The starting design is a 70-residue minibinder against a dienelactone hydrolase domain-containing protein from Verrucomicrobiota.

Target sequence: MDLTRIYLTGNSMGGYGSWLWGGNSPEHFAAIAPIVGGIGAGGPKAVTKDLDKWAKNLAKVPVYAFAGAKDKVVPAERSERMVSAIRKAGGKLARIKIYPNEGHGAKRLVISSAEYYEWMFSQKRK

Starting binder: MELKVKKLNPPEFDKVRDEDLDEIIRQAKKNLRNKDNVYFLVIFKKKGKNYRLTYRKKGGTLYVRVDRLN

Folding the sequences together gives this model.
Amino acid sequence: MDLTRIYLTGNSMGGYGSWLWGGNSPEHFAAIAPIVGGIGAGGPKAVTKDLDKWAKNLAKVPVYAFAGAKDKVVPAERSERMVSAIRKAGGKLARIKIYPNEGHGAKRLVISSAEYYEWMFSQKRK
Amino acid sequence: MELKVKKLNPPEFDKVRDEDLDEIIRQAKKNLRNKDNVYFLVIFKKKGKNYRLTYRKKGGTLYVRVDRLN
Repeated sequence: MDLTRIYLTGNSMGGYGSWLWGGNSPEHFAAIAPIVGGIGAGGPKAVTKDLDKWAKNLAKVPVYAFAGAKDKVVPAERSERMVSAIRKAGGKLARIKIYPNEGHGAKRLVISSAEYYEWMFSQKRK
Repeated sequence: MELKVKKLNPPEFDKVRDEDLDEIIRQAKKNLRNKDNVYFLVIFKKKGKNYRLTYRKKGGTLYVRVDRLN
């Protein structure tokens, strides 16, 4: 296995899982790309009490979050809040793309886009 | 204590067989111990080939499959 090219990603529950794993233990990953993922355990709109801890850890790894502006299951604001916290913690490479016409199904545009794969595979862990 | 791990496509794991893959699975077990209905995708490269490791936790069991992407 090329240890410098391991990537963490997923949509919906997998987006939450990407935030959770990356927020607790980012060290194995060259990049993390959560898609329409919640940032807390108590439901899709929940916010973790560990937000600052996750942000500090995620500041150590490239992050590109993806969300739908019309998502009524996991509001895009949750990904925006997490990315903002990461940037405040020193993770200046953290990015977000919000699809203006997409809801919770935004993954279909993400996984079919060259941008998602090109960004992810261009990352290499040092 | 530890999650039970079930490999959904054992022959494909035998083809990949890698100590670093075993470590990634151990880290998944650690991070998912207290969470149900959580999915992950881990994409990794080995010998010029891209692989996708798919995780699903349900009922104390971690279901894992590995697929070659190219």

The binder's second strand pairs with a target strand: binder L41 and I43 form backbone hydrogen bonds with target T9 and Y7, and binder K45 continues the pairing to target D2. Binder Q27, A28 and N31 in the second helix, with F40 and V42 in the strand, gather around W21 on a target helix. Binder D18, D20, L21, F44 and K46 meet M1 in the target's N-terminal loop. All structures and effects on binding described here come from computation rather than experiment.

## Design 1: Y39H and K45D

Together, Y39H and K45D are predicted to impair binding. In the starting binder, Y39 only grazes target M13 and G14, while K45 lies against target R5. The variant cannot be placed reliably on the target, so its contacts offer no explanation, and neither change can be singled out. The start remains the working design.

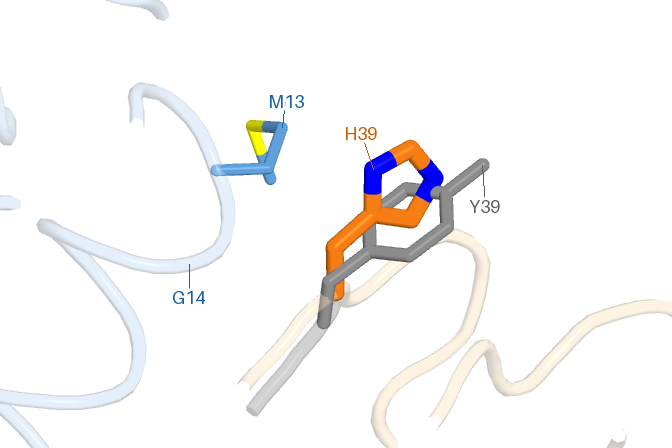
Y39H near target M13 and G14, with the old side chain in gray, the new one in orange and target residues in blue. In every panel, a dashed line is a polar contact in that particular model; the text counts only contacts that most of the models share.

## Design 2: A28V

With A28V, computed binding goes down. Binder A28 points from the second helix onto target W21, and the valine variant has no dependable modelled position. A branched side chain may be too bulky for this spot, and valine also suits helices less well than alanine. The alanine stays.

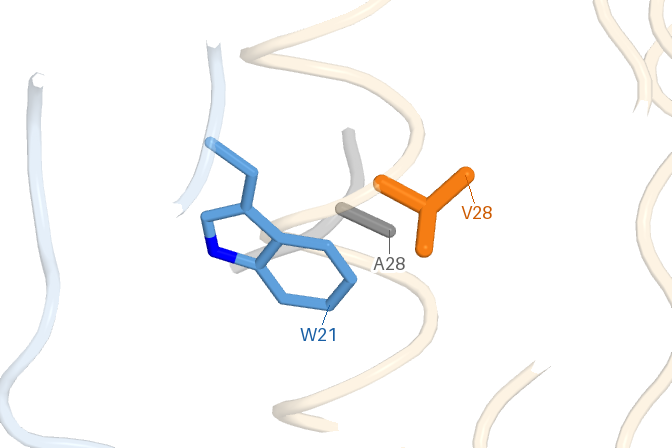
A28V beside target W21.

## Design 3: F40V and K45Y

The pair F40V and K45Y is predicted to improve binding. Both sit in the binder's second strand. V40 keeps the contact with target W21 and adds G17, suggesting that a smaller side chain fits closer to the target helix. Y45 retains the backbone bond to target D2 and the contact with R5, and adds a backbone bond to R5 and packing against D2. Either change could be responsible, and both enter the working design.

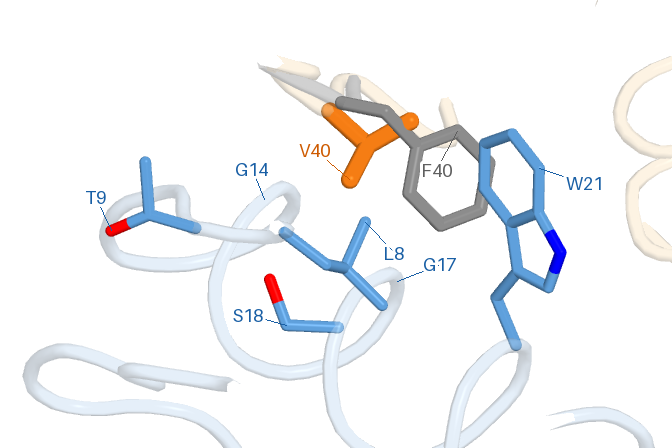
F40V among target L8, T9, G14, G17, S18 and W21.

## Design 4: N50K

N50K makes the modelled interaction much stronger. The asparagine, in the binder's third strand, has no consistent contact with the target, whereas lysine reaches target F121. Its long hydrocarbon stem can probably cover part of the ring while leaving the charge in water. Elsewhere, binder K35 gains contact with target A41 and binder Y39 with target M13, and binder Y45 trades packing against target D2 for a hydrogen bond to R5. The change is carried forward.

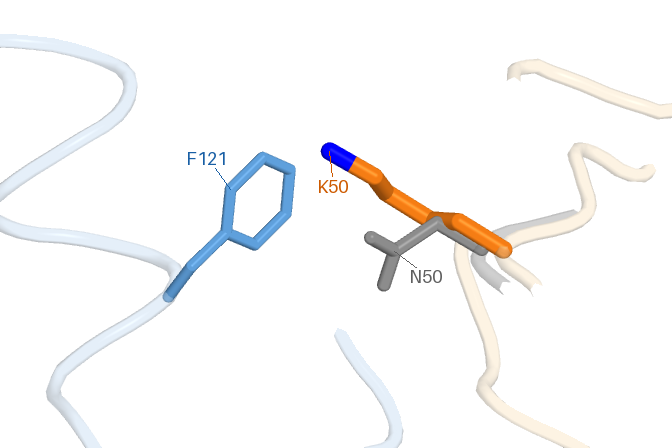
N50K beside target F121.

## Design 5: K35L and Y55L

The design with K35L and Y55L scores above the working design. In a binder loop, K35 touches target Y16 and A41 and hydrogen-bonds to the A41 backbone; leucine instead lies against target Y16 and L20, a plausible match of hydrophobic surfaces. Position 55, in the third strand, meets target W21 with either side chain. Binder V38 takes over the target M13 contact from binder Y39, which also loses a backbone bond to target G14. Both changes are kept, their separate shares unknown.

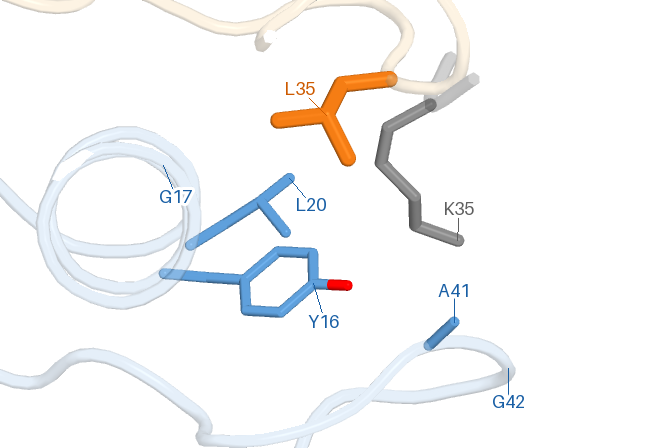
K35L with target Y16, G17, L20, A41 and G42.

## Design 6: N37V

N37V leaves computed binding about the same. Early in the binder's second strand, asparagine only brushes target M13, while valine rests against it. The added hydrophobic contact brings no clear benefit, perhaps because binder V38 already meets that methionine. The working design keeps N37.

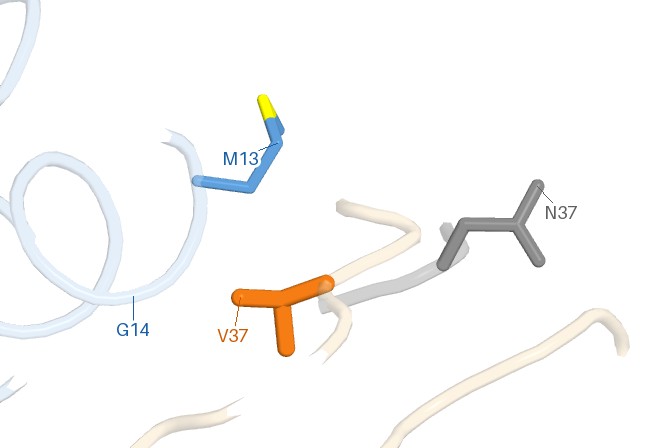
N37V near target M13 and G14.

## Design 7: D18V

The modelled interaction gets weaker with D18V. Binder D18, in a loop, hydrogen-bonds to the backbone of target M1. Valine touches M1 but has no side-chain group to make that bond, which is a likely reason for the decline. Binder L55 also loses target W21, while binder E23 gains target H28. The change is dropped.

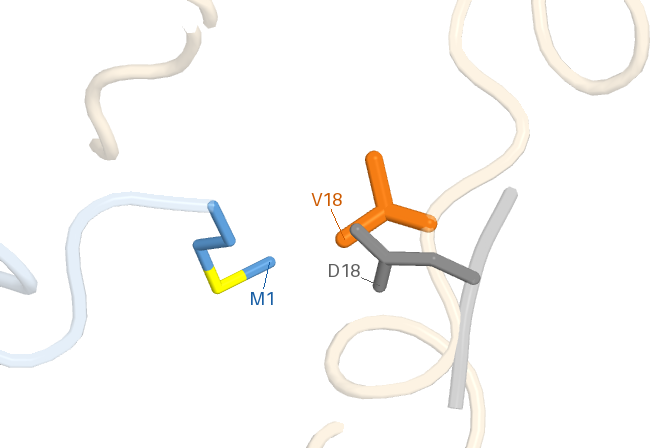
D18V beside target M1.

## Design 8: D20L

D20L scores about level with the working design. The aspartate in the binder's second helix contacts target M1 and L3, and leucine extends this to I6 and H28. Among other shifts, binder Q27 gains a hydrogen bond to target W21, but binder I24 loses target I6. The leucine may partly replace packing that a neighbour already supplies, and it is not adopted.

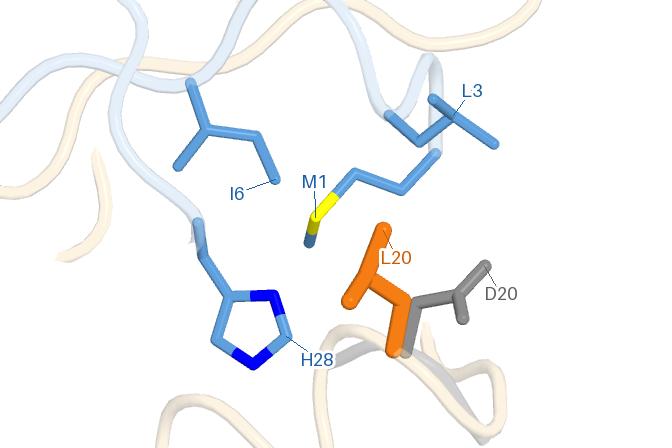
D20L with target M1, L3, I6 and H28.

## Design 9: F44I and L55F

Computed binding goes down sharply with F44I and L55F. Binder F44, in the second strand, lies against target M1; isoleucine meets target I6 instead. Position 55 still touches target W21. The hydrogen bonds from binder D18 to target M1 and from binder Y45 to target R5 disappear, though new contacts form elsewhere. A loosened hold on the target's N-terminal loop could explain the result, but either change might cause it. Neither is kept.

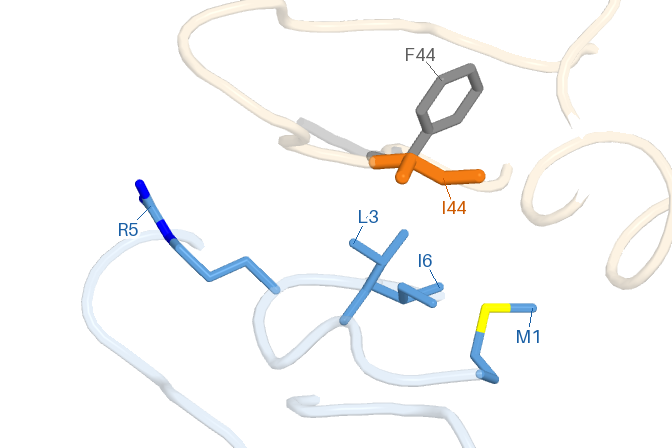
F44I with target M1, L3, R5 and I6.

## Design 10: A28K and K50G

Combining A28K with K50G is predicted to impair binding severely. Lysine at binder position 28 still touches target W21, but glycine at 50 gives up target F121. Binder Y45 also loses its hydrogen bonding to target R5. Crowding at the tryptophan and uncovering the phenylalanine would agree with designs 2 and 4, although their costs cannot be separated here. The working design is unchanged.

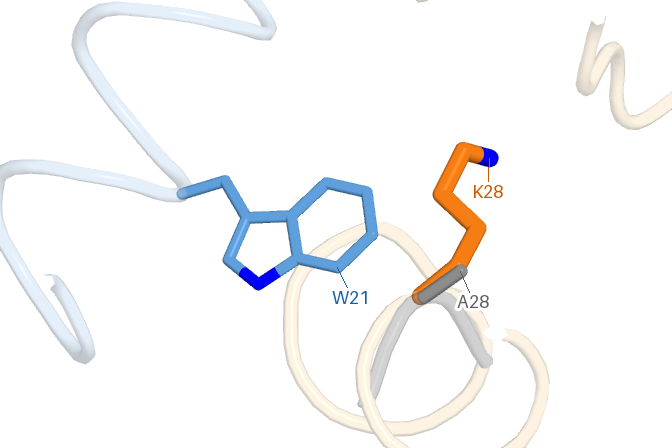
A28K beside target W21.

## Design 11: Y45F and K46F

Y45F and K46F make little difference to the modelled interaction. Binder F45 keeps the packing against target R5 and Y7 and the backbone bond to D2, but no longer hydrogen-bonds to R5. Binder F46 only skims target M1, which the lysine lies against. This suggests that hydrogen bonding to R5 is dispensable when the ring stays in place. The pair is set aside.

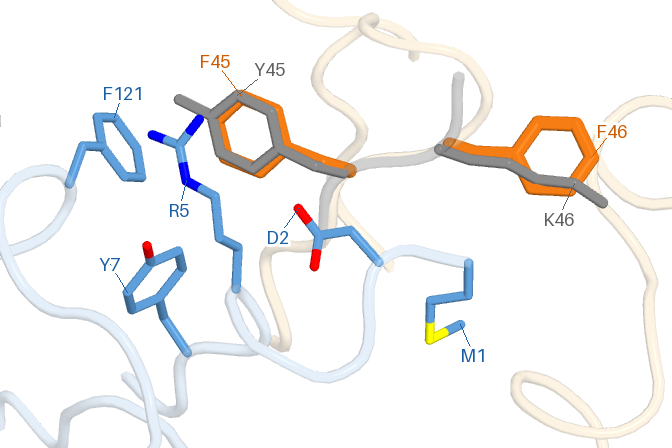
Y45F and K46F with target M1, D2, R5, Y7 and F121.

## Design 12: N31L and I43F

With N31L and I43F, computed binding holds roughly steady. On the binder helix, L31 keeps target W21 and adds N24. On the strand, F43 preserves the backbone bond to target Y7 and the contacts with Y7 and F121, and also reaches T9 and M120. Binder Q27 gains hydrogen bonds to target W21 and H28. The contacts do not explain why this broader interface yields no gain, and neither change is retained.

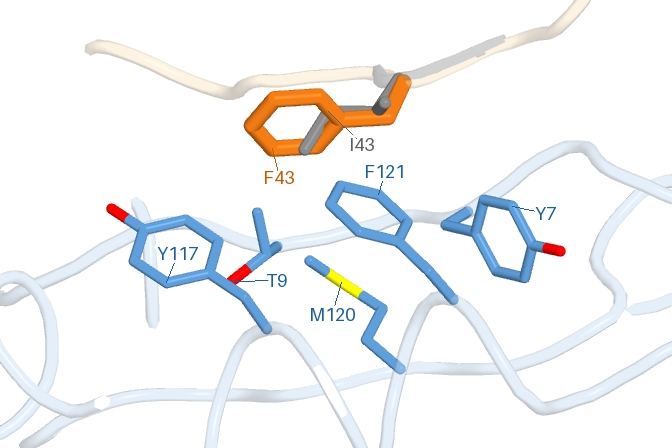
I43F with target Y7, T9, Y117, M120 and F121.

## Design 13: D36N

D36N is predicted to have no clear effect on binding. This binder loop residue makes only glancing contact with target M13 as either aspartate or asparagine, so its charge seems to matter little. The working design keeps D36.

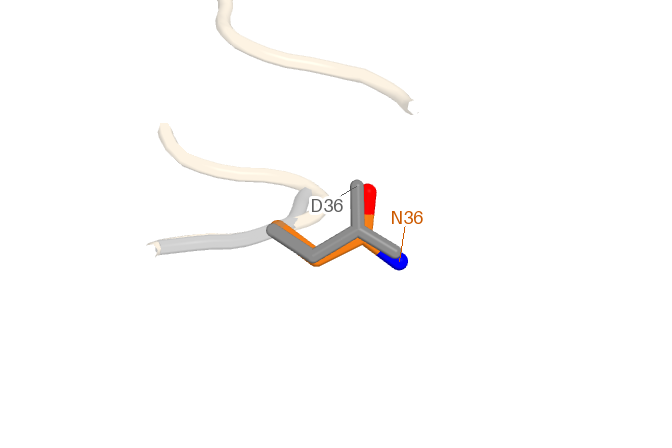
D36N, with no target residue close enough to be drawn.

## Design 14: E23Q and I43F

The design carrying E23Q and I43F scores on a par with the working design. Binder position 23, in the second helix, stays at the fringe of target H28. F43 again adds target T9 and M120, while binder V40 loses target G17. Taken with design 12, this suggests that a larger side chain at 43 offers little over isoleucine. Both changes are left out.

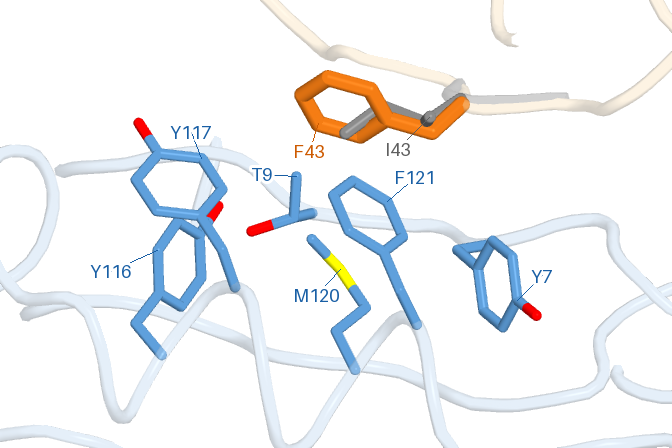
I43F with target Y7, T9, Y116, Y117, M120 and F121.

## Design 15: I43T and K50R

The modelled interaction is about as strong with I43T and K50R as without them. Binder T43 keeps the backbone bond to target Y7 and still touches Y7 and F121, consistent with a position that works largely through its backbone. Binder R50 meets target F121 as lysine does, plausibly because both have a long stem and a positive tip. I43 and K50 stay in the working design.

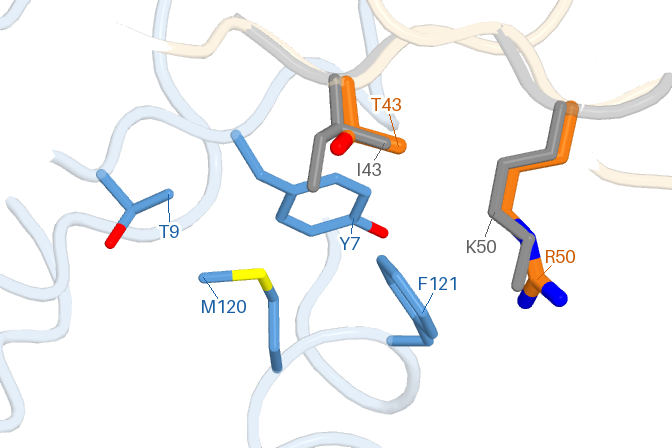
I43T and K50R with target Y7, T9, M120 and F121.

## Design 16: D20E

Computed binding is essentially unchanged by D20E. The longer acid keeps target M1 and L3 and reaches I6, while binder I24 exchanges target H28 for M1. As with leucine at this position, extra reach appears to redistribute contacts without a net benefit. The change is not carried forward.

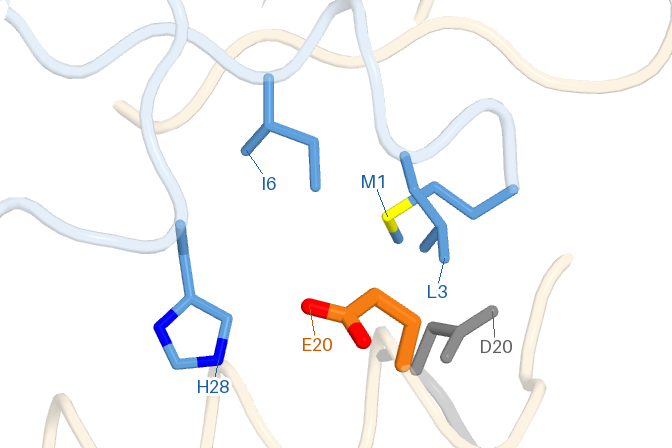
D20E with target M1, L3, I6 and H28.

## Design 17: E23D and L35A

E23D with L35A scores close to the working design. Binder D23 turns a marginal contact with target H28 into a hydrogen bond, while binder A35 loses target Y16 and scarcely reaches L20. Binder V38 picks up target Y16, and binder Y39 regains its backbone bond to target G14. Gains and losses may cancel, or the leucine at 35 may contribute little. Neither change is adopted.

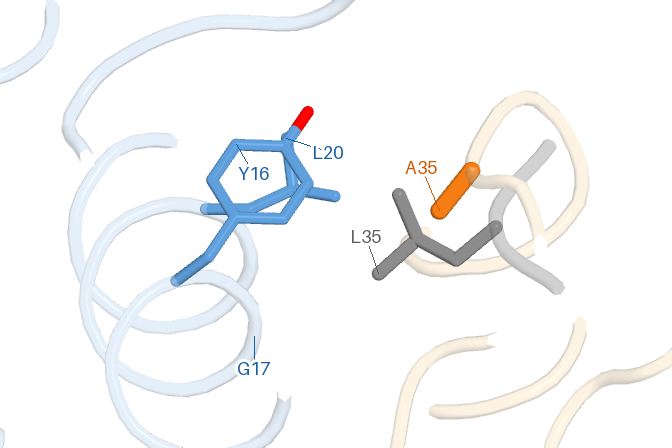
L35A with target Y16, G17 and L20.

## Design 18: A28L and Y39F

A28L and Y39F together make the modelled interaction much weaker. Binder L28 still touches target W21. Binder F39 forms a backbone bond to target G14, which the tyrosine only grazes, and binder V38 loses target M13. These contacts do not readily account for so large a fall. Excess bulk at 28 would fit designs 2 and 10, but an effect of Y39F cannot be excluded. Both are dropped.

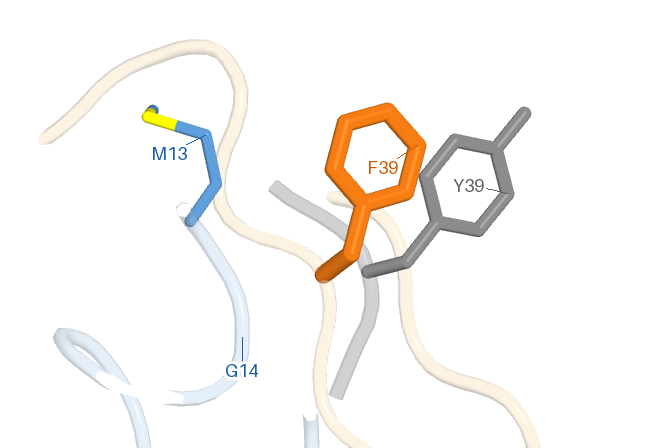
Y39F near target M13 and G14.

## The final design

The best design overall is design 5, which carries F40V, K45Y, N50K, K35L and Y55L. It scores far above the start, and its interface is predicted with confidence.

Final binder: MELKVKKLNPPEFDKVRDEDLDEIIRQAKKNLRNLDNVYVLVIFYKKGKKYRLTLRKKGGTLYVRVDRLN

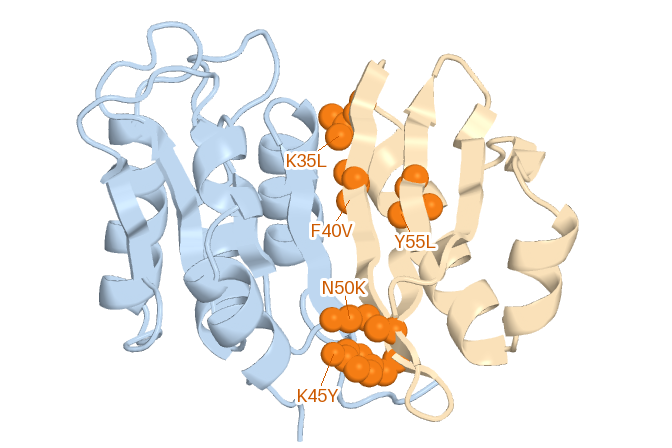
The final complex, with the target in pale blue, the binder in pale orange and side chains that differ from the start as orange spheres.

## What this target wants from a binder

The predictions favor a strand that pairs through binder positions 41, 43 and 45 with the backbone of target T9, Y7, R5 and D2. Position 43 appears to accept isoleucine, threonine or phenylalanine. A compact hydrophobic residue at 40 and an aromatic one at 45 are favored as a pair. The clearest single gain is a long side chain at 50 that reaches target F121: lysine, with arginine apparently serving as well.

Around target W21, the predictions favor alanine at binder position 28. Every design with something larger there scores lower, though only valine is tested alone. Leucines at binder 35 and 55, facing target Y16, L20 and W21, are favored together, but the need for leucine at 35 is uncertain. At target M1, the preferred arrangement has a hydrogen-bonding aspartate at binder 18 and probably phenylalanine at 44.

The changes to avoid, by these predictions, are added bulk at 28, loss of the polar bond at 18, a short side chain at 50, and the pairs F44I with L55F and Y39H with K45D. The substitutions tried at binder 20, 23, 31, 36, 37 and 46 leave computed binding about level, even where they add contacts.